# Editing a nanobody against a Xenorhabdus Sel1 repeat protein

Target, a Sel1 repeat family protein from Xenorhabdus (possibly a single domain): MDEKTHIEILHALANSGHIGAQYELGTMYAEGKGVKQDYIKAKDWYEKAALQGDIDSQASLGFMYYNAEGIPQDYIKAKEWFEKAAAQGSAASQAFLGIMYYVLCIM

Starting binder, a 116-residue nanobody: EVQLVESGGGLVQAGGSLRLSCAASGSIFGGFKMGWYRQAPGKQRVVVASITIFGRITYSNSVKGRFTISRDNAKNTVYLQMNSLKPEDTAVYYCWLRIGLSREYWGQGTQVTVSS

The predicted pose of the binder on its target:
């Protein structure tokens, strides 16, 4: 299967609500692999997957807002997305929240 | 500053196994992707495997079923277990780490040589 056909299939799956395809498209747009790099499209696809509970998409949104990856920095939104990822039981997400609380809120 | 230190490369007979390790040190934020790329002589550097901090794994087709990636988040270390090695797996293997979407870090590479 060539790259163009694979990307077309991913768009169809993502448009139908497939969480894995939505995350994969988000990553492809963020990295500019197989498609022209577009951080806004990356954020939009990550949001769709994240709203369906995809932990990696929730974390990716957290990092996008924390690092200002093609979007305005927003530490409050970053924390909120990391909280959603952490609520799904990941010790790694809890560690990220610890770092964020130290940076943002603890004097 | 993130520093990546690979270990575990070397010479092995076809059909053998090697385990690569890569420890990330410095001001590590976390919540990112780690993985392995390889570059064979005269070829482009290509992805071998990657793993997110939440454990989502991707393998290239050439290594599926033979290689296993894992990570220890407490040690910021990623591992690559390479079984059933073939001469075609001969390459310099690079540890790779991405923070967010824009900041990438690369190890210096470790040579893996598989003799026939």
């Amino acid at each position: 299967m060539d790259e163009k056909t694979h990307i077309e299939i991913l768009h169809a799956l993502a448009n139908s609500g497939h969480i894995g395809a939505q995350y994969e498209l988000g990553t492809m747009y963020a990295e500019g692999k197989g498609v022209k790099q577009d951080y806004i499209k990356a954020k939009d696809w990550y949001e769709k997957a994240a709203l369906q509970g995809d932990i990696d998409s929730q974390a990716s949104l957290g990092f996008m807002y924390y690092n200002a990856e093609g979007i305005p920095q927003d530490y409050i939104k970053a924390k909120e997305w990391f909280e959603k990822a952490a609520a799904q039981g990941s010790a790694a997400s809890q560690a990220f929240l610890g770092i964020m609380y130290y940076v943002l809120c603890i004097m | 500053e993130v520093q990546l230190v690979e270990s575990g490369g070397g010479l092995v007979q076809a059909g053998g196994s090697l385990r690569l390790s890569c420890a990330a040190s410095g001001s590590i934020f976390g919540g990112f992707k780690m993985g392995w790329y390889r570059q064979a002589p005269g070829k482009q550097r290509v992805v071998v495997a990657s793993i997110t901090i939440f454990g989502r794994i991707t393998y290239s087709n050439s290594v599926k079923g033979r290689f296993t990636i894992s990570r220890d988040n407490a040690k910021n270390t990623v591992y690559l277990q390479m079984n059933s090695l073939k001469p075609e797996d001969t390459a310099v293997y690079y540890c790779w780490l991405r923070i967010g979407l824009s900041r990438e870090y690369w190890g210096q590479g470790t040579q893996v040589t598989v003799s026939s």

The site is mostly helical. It includes the target's hydrophobic Ala59, Phe63, Met64, Phe96 and Ile99, its Tyr23, Tyr39 and Tyr46, and its acidic Glu31, Asp54, Asp56 and Glu69.

All structures and outcomes here are computed, and none is measured in a laboratory. Each round edits the template, the best binder so far. Numbering runs sequentially along each chain, without an antibody scheme.

## 1. Arg56 in CDR2

Q: The starting binder has no reliable placement, so its Arg56 has no known partners. Is predicted binding worse or better with p.Arg56Tyr?

A: Worse. Trading a positive charge for an aromatic ring leaves the placement unresolved, so contacts offer no explanation.

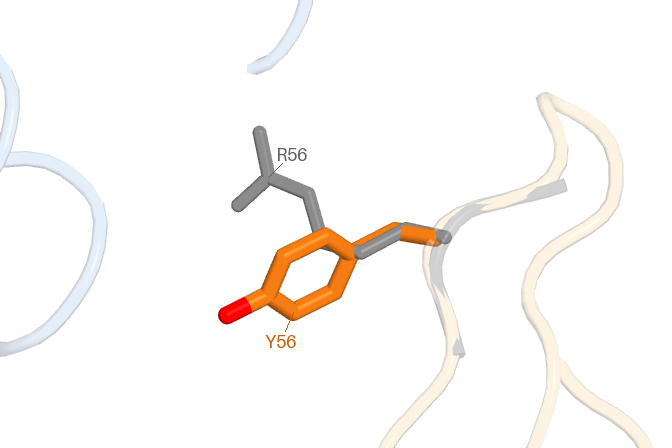
Edit p.Arg56Tyr, with the old binder laid onto the new pose, the old side chain gray, the new one orange and no target residue (otherwise blue) near enough to draw. Only one of the repeated predictions is pictured each time, with dashes for its possible hydrogen bonds; only those that persist from model to model count as bonds in the text.

## 2. Arg98 in CDR3

Q: The binder's Arg98 also lacks established contacts. Would p.Arg98Tyr be a predicted gain or loss for binding?

A: A loss. The pose remains uncertain, though removing a positive charge may be unhelpful against an acidic site.

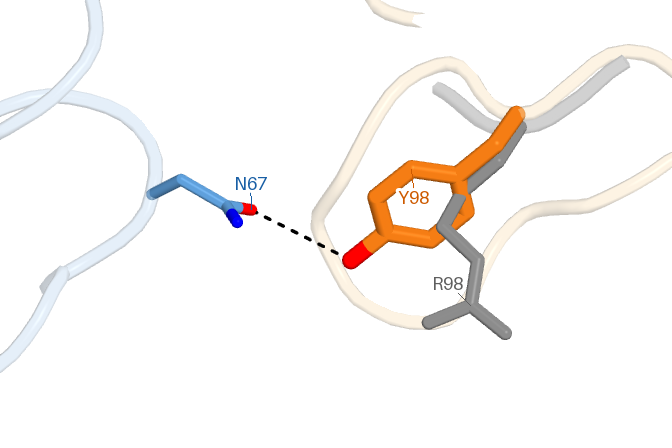
Edit p.Arg98Tyr near target Asn67, with the old binder laid onto the new pose.

## 3. Ser102 in CDR3

Q: Imagine the template with only p.Ser102Ile, at another residue without known partners. How would predicted affinity compare?

A: It is lower. Isoleucine removes a hydroxyl and adds bulk, but without a trustworthy pose neither can be blamed.

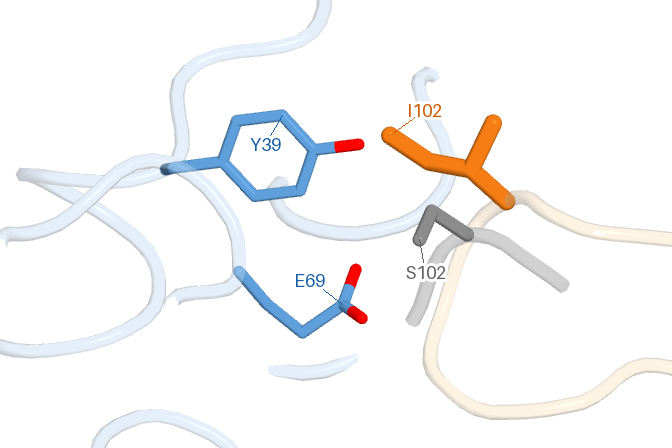
Edit p.Ser102Ile with target Tyr39 and Glu69.

## 4. Gly30 in CDR1

Q: No contacts can be assigned to the binder's Gly30. Is modelled binding worse or better with p.Gly30Val?

A: Worse, and the binder still does not settle. Branched valine may restrict a loop shape that glycine allows.

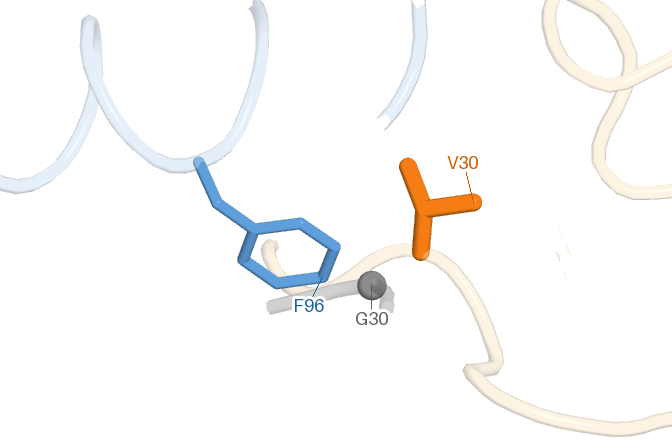
Edit p.Gly30Val with target Phe96.

## 5. Gly31 in CDR1

Q: The neighbouring Gly31 is equally unplaced. Would p.Gly31Ala be a predicted gain or loss?

A: A gain, and the edit enters the template. The binder now takes a defined position, although its Ala31 makes no consistent contact. The methyl group may help indirectly by steadying CDR1.

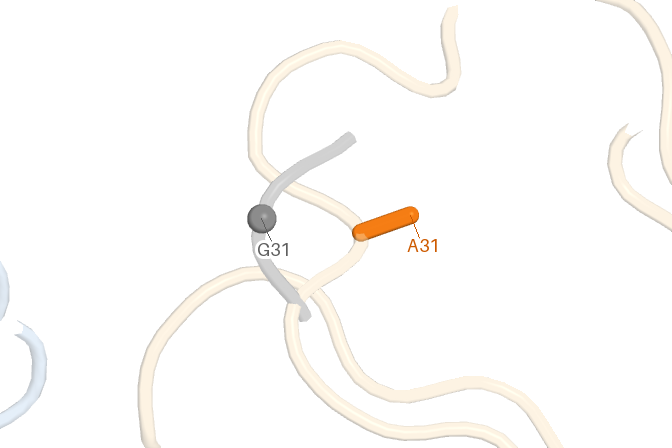
Edit p.Gly31Ala, with the old binder laid onto the new pose and no target residue near enough to draw.

## 6. Phe32 in CDR1

Q: The binder's Phe32 rests against target Asp56, Ala59 and Phe63. With p.Phe32Lys alone, how would predicted affinity compare?

A: It is much lower, and the defined pose disappears. Despite the nearby aspartate, this patch is largely hydrophobic, and burying a charge there is probably costly.

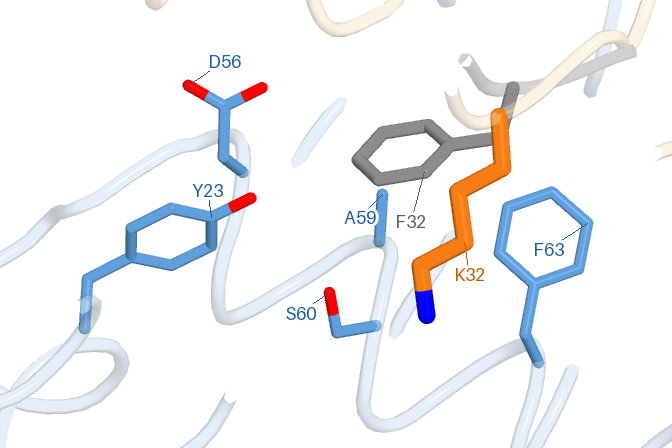
Edit p.Phe32Lys laid onto the earlier pose, with target Tyr23, Asp56, Ala59, Ser60 and Phe63.

## 7. Phe32 in CDR1

Q: Starting from the same Phe32 contacts, is predicted binding worse or better with p.Phe32Leu?

A: Better, and the edit is kept. Leu32 holds target Ala59 and Phe63 but leaves Asp56. The binder's Phe54 shifts from target Ser90 to Phe96, while its Phe29 loses Phe96 and its Ile53 loses Ala92. A smaller hydrophobe may fit more comfortably, though the contacts alone show no clear advantage.

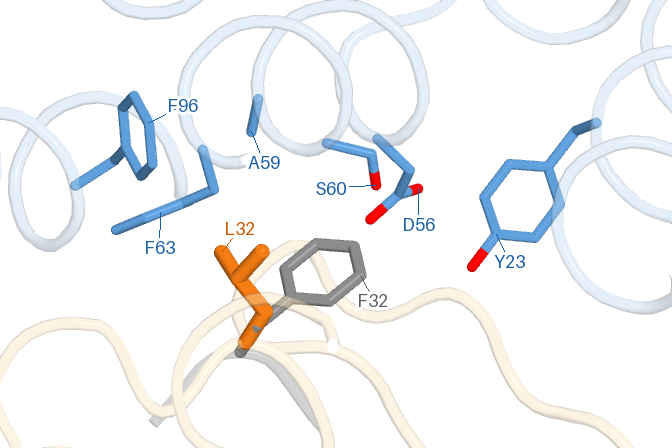
Edit p.Phe32Leu with target Asp56, Ala59, Phe63 and Phe96.

## 8. Thr52 in CDR2

Q: The binder's Thr52 sits against target Asp56 and hydrogen-bonds to it. Would p.Thr52Phe be a predicted gain or loss?

A: A large loss, with no dependable pose. Phenylalanine cannot supply the hydroxyl's hydrogen bond, and its ring probably crowds the aspartate.

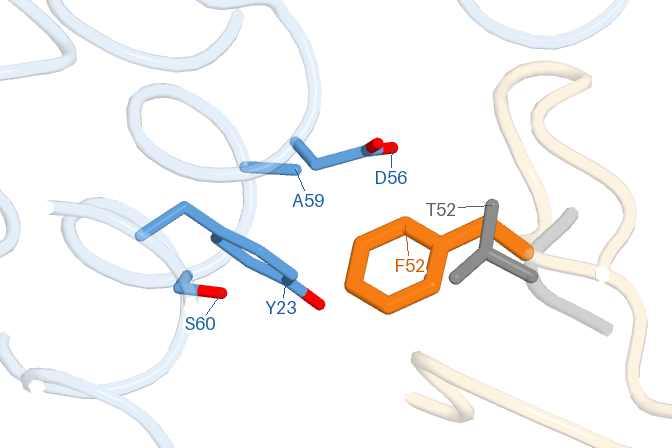
Edit p.Thr52Phe with target Tyr23, Asp56, Ala59 and Ser60.

## 9. Phe29 in CDR1

Q: The binder's Phe29 leans on target Ile99. Imagine p.Phe29Ala as the only difference: how would predicted affinity compare?

A: It is far lower, and the placement becomes uncertain. The ring probably provides a hydrophobic anchor that alanine is too short to replace.

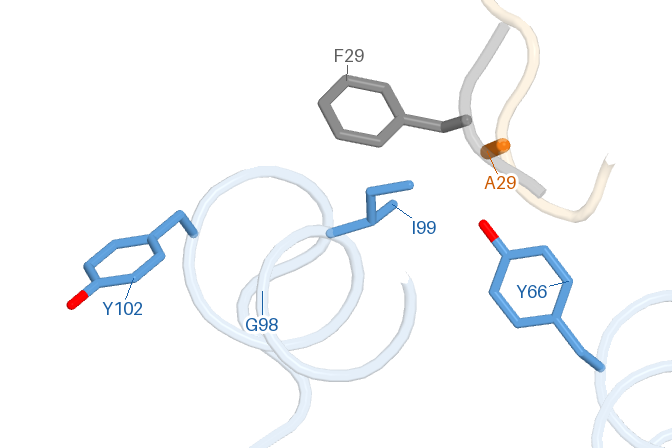
Edit p.Phe29Ala with target Tyr66, Gly98, Ile99 and Tyr102.

## 10. Glu104 in CDR3

Q: The binder's Glu104 has no lasting contact with the target. Is computed binding worse or better with p.Glu104Asp?

A: Better, so the template takes this edit. Asp104 also stays clear, but the binder's Arg98 now lies against target Glu31. The shorter acid may help position that arginine.

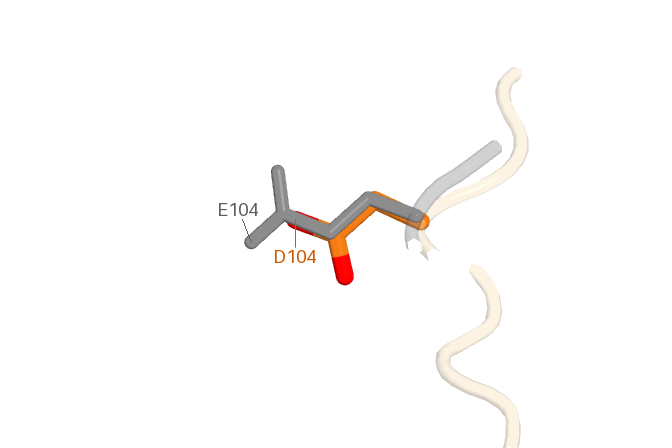
Edit p.Glu104Asp, with no target residue near enough to draw.

## 11. Phe54 in CDR2

Q: The binder's Phe54 covers target Ile55, Asp56, Ala59 and Phe96. Would p.Phe54Trp be a predicted gain or loss?

A: A large loss, even though Trp54 keeps those partners and adds target Ala85 and Ala92. The contacts do not explain this, but the double ring may be too bulky to sit without strain.

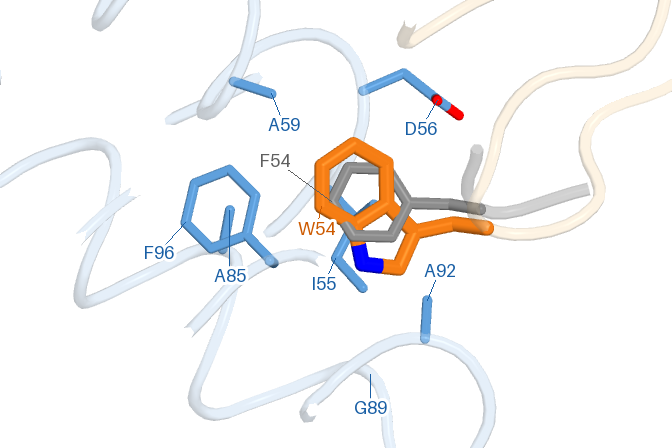
Edit p.Phe54Trp with target Ile55, Asp56, Ala59, Ala85, Ala92 and Phe96.

## 12. Leu101 in CDR3

Q: The binder's Leu101 touches target Ser60, Met64 and Glu69, with a backbone hydrogen bond to Glu69. With only p.Leu101Ile, how would predicted affinity compare?

A: It is much higher, and the edit is carried forward. Ile101 retains those interactions and also reaches target Ala30, Tyr39 and Tyr46. Branching nearer the backbone seems to fit this pocket better.

Elsewhere, the binder's Phe29 trades target Tyr102 for Phe63 and Phe96, and its Ile53 regains Ala92. Its Phe54 leaves target Phe96, and its Arg56 lies less closely against Asp56.

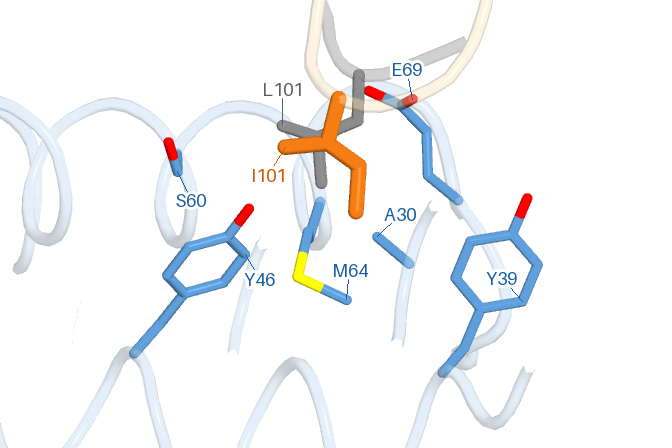
Edit p.Leu101Ile with target Ala30, Tyr39, Tyr46, Ser60, Met64 and Glu69.

## 13. Arg56 in CDR2

Q: The binder's Arg56 now rests on target Tyr23 and forms salt bridges with Asp54 and Asp56. Is predicted binding worse or better with p.Arg56Asn?

A: Much worse. Asn56 offers only a hydrogen bond to target Asp56. The binder's Ile53 loses Ala92, and its Ile53 and Phe54 replace Phe29 and Leu32 on target Phe96. The acidic patch probably needs a positive charge, which also fits the tyrosine result in round 1.

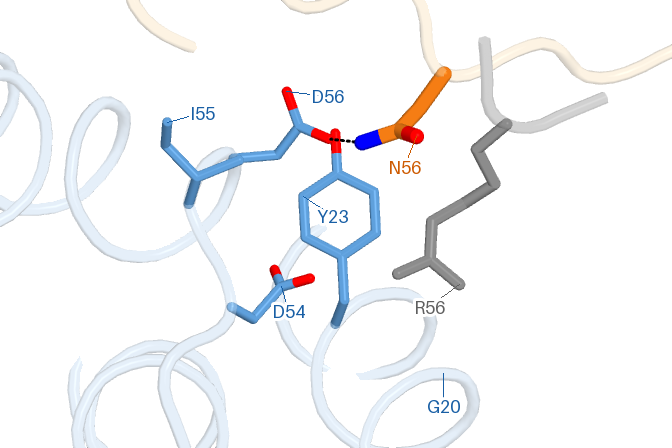
Edit p.Arg56Asn with target Tyr23, Asp54 and Asp56.

## 14. Gly100 in CDR3

Q: The binder's Gly100 just grazes target Phe63 and Glu69. Would p.Gly100Arg be a predicted gain or loss?

A: A large loss, leaving no credible pose. Although the glutamate could pair with arginine, the loop probably passes too close to the target to admit a long side chain.

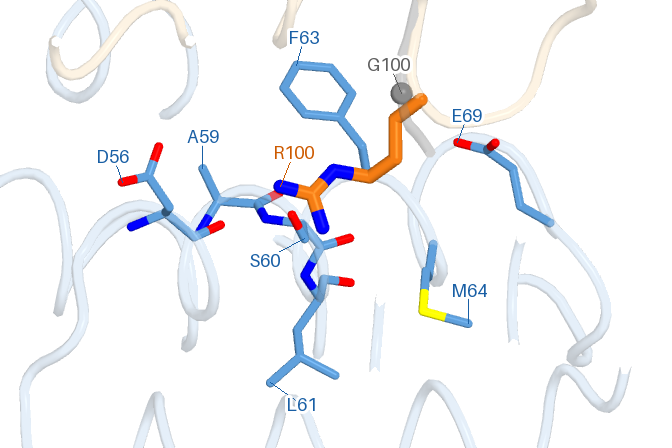
Edit p.Gly100Arg laid onto the earlier pose, with target Ser60, Phe63, Met64 and Glu69.

## 15. Leu32 in CDR1

Q: The binder's Leu32 now meets target Ala59, Phe63 and Phe96. Imagine only p.Leu32Ile: how would predicted affinity compare?

A: It is much lower. Ile32 keeps the phenylalanines but misses Ala59. The binder's Phe29 loses target Phe96, its Ile101 loses Tyr46, and its Phe54 shifts from Ser90 to Phe96, while its Arg56 moves against Asp56. Shape evidently matters as well as hydrophobicity: branching near the backbone may disturb the fit here.

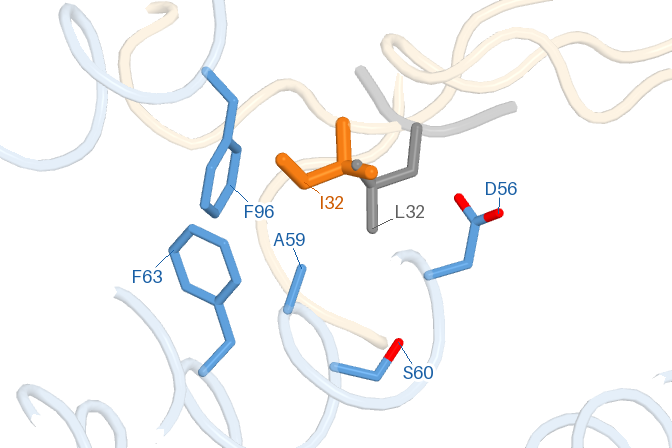
Edit p.Leu32Ile with target Ala59, Phe63 and Phe96.

## 16. Ile101 in CDR3

Q: The binder's Ile101 nestles among target Ala30, Tyr39, Tyr46, Ser60, Met64 and Glu69. Is modelled binding worse or better with p.Ile101Tyr?

A: Much worse. Tyr101 keeps the backbone bond to target Glu69, reaches Glu31 and hydrogen-bonds to Tyr46 and Ser60, and the binder's Lys33 gains a salt bridge to Glu31. However, the binder's Ser102 loses target Tyr39 and its own backbone bond to Glu69, and CDR2 contacts shift. The larger ring probably displaces the loop at a cost the new bonds cannot repay.

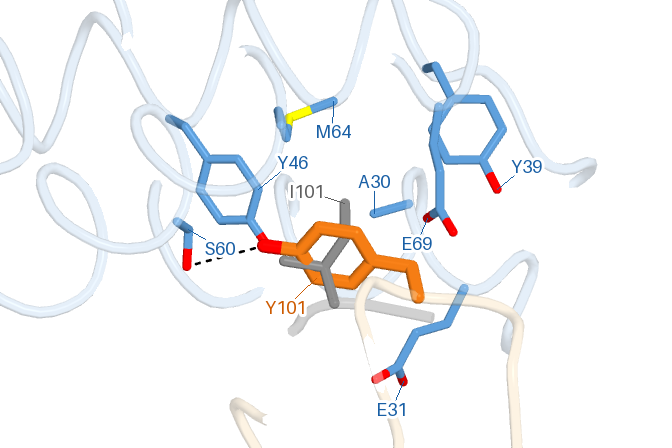
Edit p.Ile101Tyr with target Glu31, Tyr39, Tyr46, Ser60 and Glu69.

## 17. Ile53 in CDR2

Q: The binder's Ile53 touches target Ala92. Would p.Ile53Val be a predicted gain or loss?

A: Neither one, so the template keeps isoleucine. Val53 still reaches Ala92, suggesting that the extra carbon contributes little.

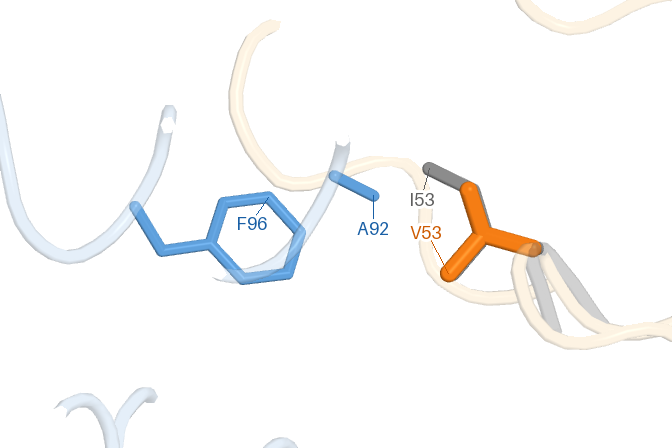
Edit p.Ile53Val with target Ala92 and Phe96.

## 18. Phe54 in CDR2

Q: The binder's Phe54 now lies against target Ile55, Asp56, Ala59 and Ser90. With p.Phe54Tyr alone, how would predicted affinity compare?

A: It is roughly unchanged, and phenylalanine stays. Tyr54 preserves these contacts and adds a hydrogen bond to target Ser93. That bond may only offset the water its hydroxyl gives up.

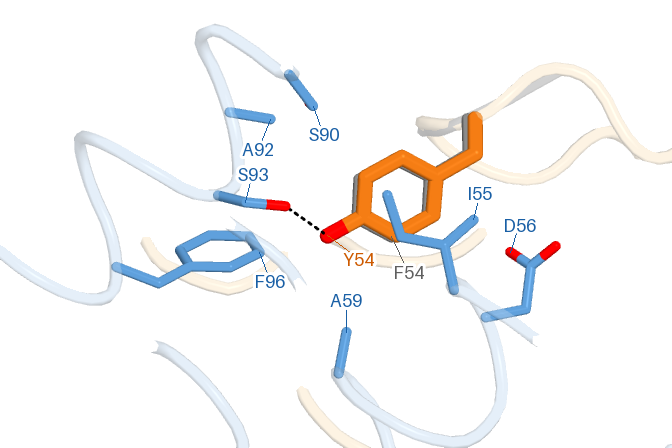
Edit p.Phe54Tyr with target Ile55, Asp56, Ala59, Ser90 and Ser93.

## What the target asks of a binder

The best design carries p.Gly31Ala, p.Phe32Leu, p.Leu101Ile and p.Glu104Asp. It has a confidently modelled interface and is predicted to bind far better than the start.

Final sequence: EVQLVESGGGLVQAGGSLRLSCAASGSIFGALKMGWYRQAPGKQRVVVASITIFGRITYSNSVKGRFTISRDNAKNTVYLQMNSLKPEDTAVYYCWLRIGISRDYWGQGTQVTVSS

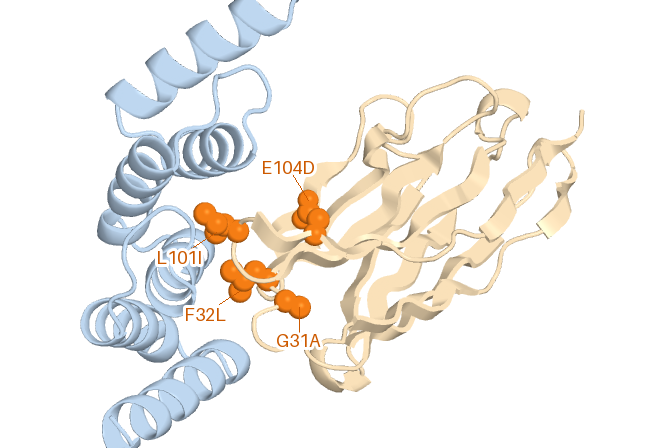
The final complex, with the target pale blue, the binder pale orange and side chains that differ from the start as orange spheres.

In CDR1, the predictions favor hydrophobic side chains, Phe29 and Leu32, over the target's Ala59, Phe63, Phe96 and Ile99. In CDR2, they favor the small hydroxyl of Thr52 beside target Asp56, and the positive Arg56 between target Asp54 and Asp56. Binder position 53 accepts isoleucine or valine, and position 54 phenylalanine or tyrosine.

In CDR3, they favor a compact Ile101 in the pocket lined by target Ala30, Tyr39, Tyr46 and Met64. The binder's Arg98 forms a salt bridge with target Glu31, and its Ser102 hydrogen-bonds to Glu69. Binder Ala31 and Asp104 appear to help indirectly.

The predictions argue against removing the binder's Phe29 ring or either of those arginines, placing lysine or isoleucine at 32, and adding bulk at 30, 52, 100, 101 or 102. Tryptophan at 54, like tyrosine at 101, shows that extra contacts need not improve predicted binding.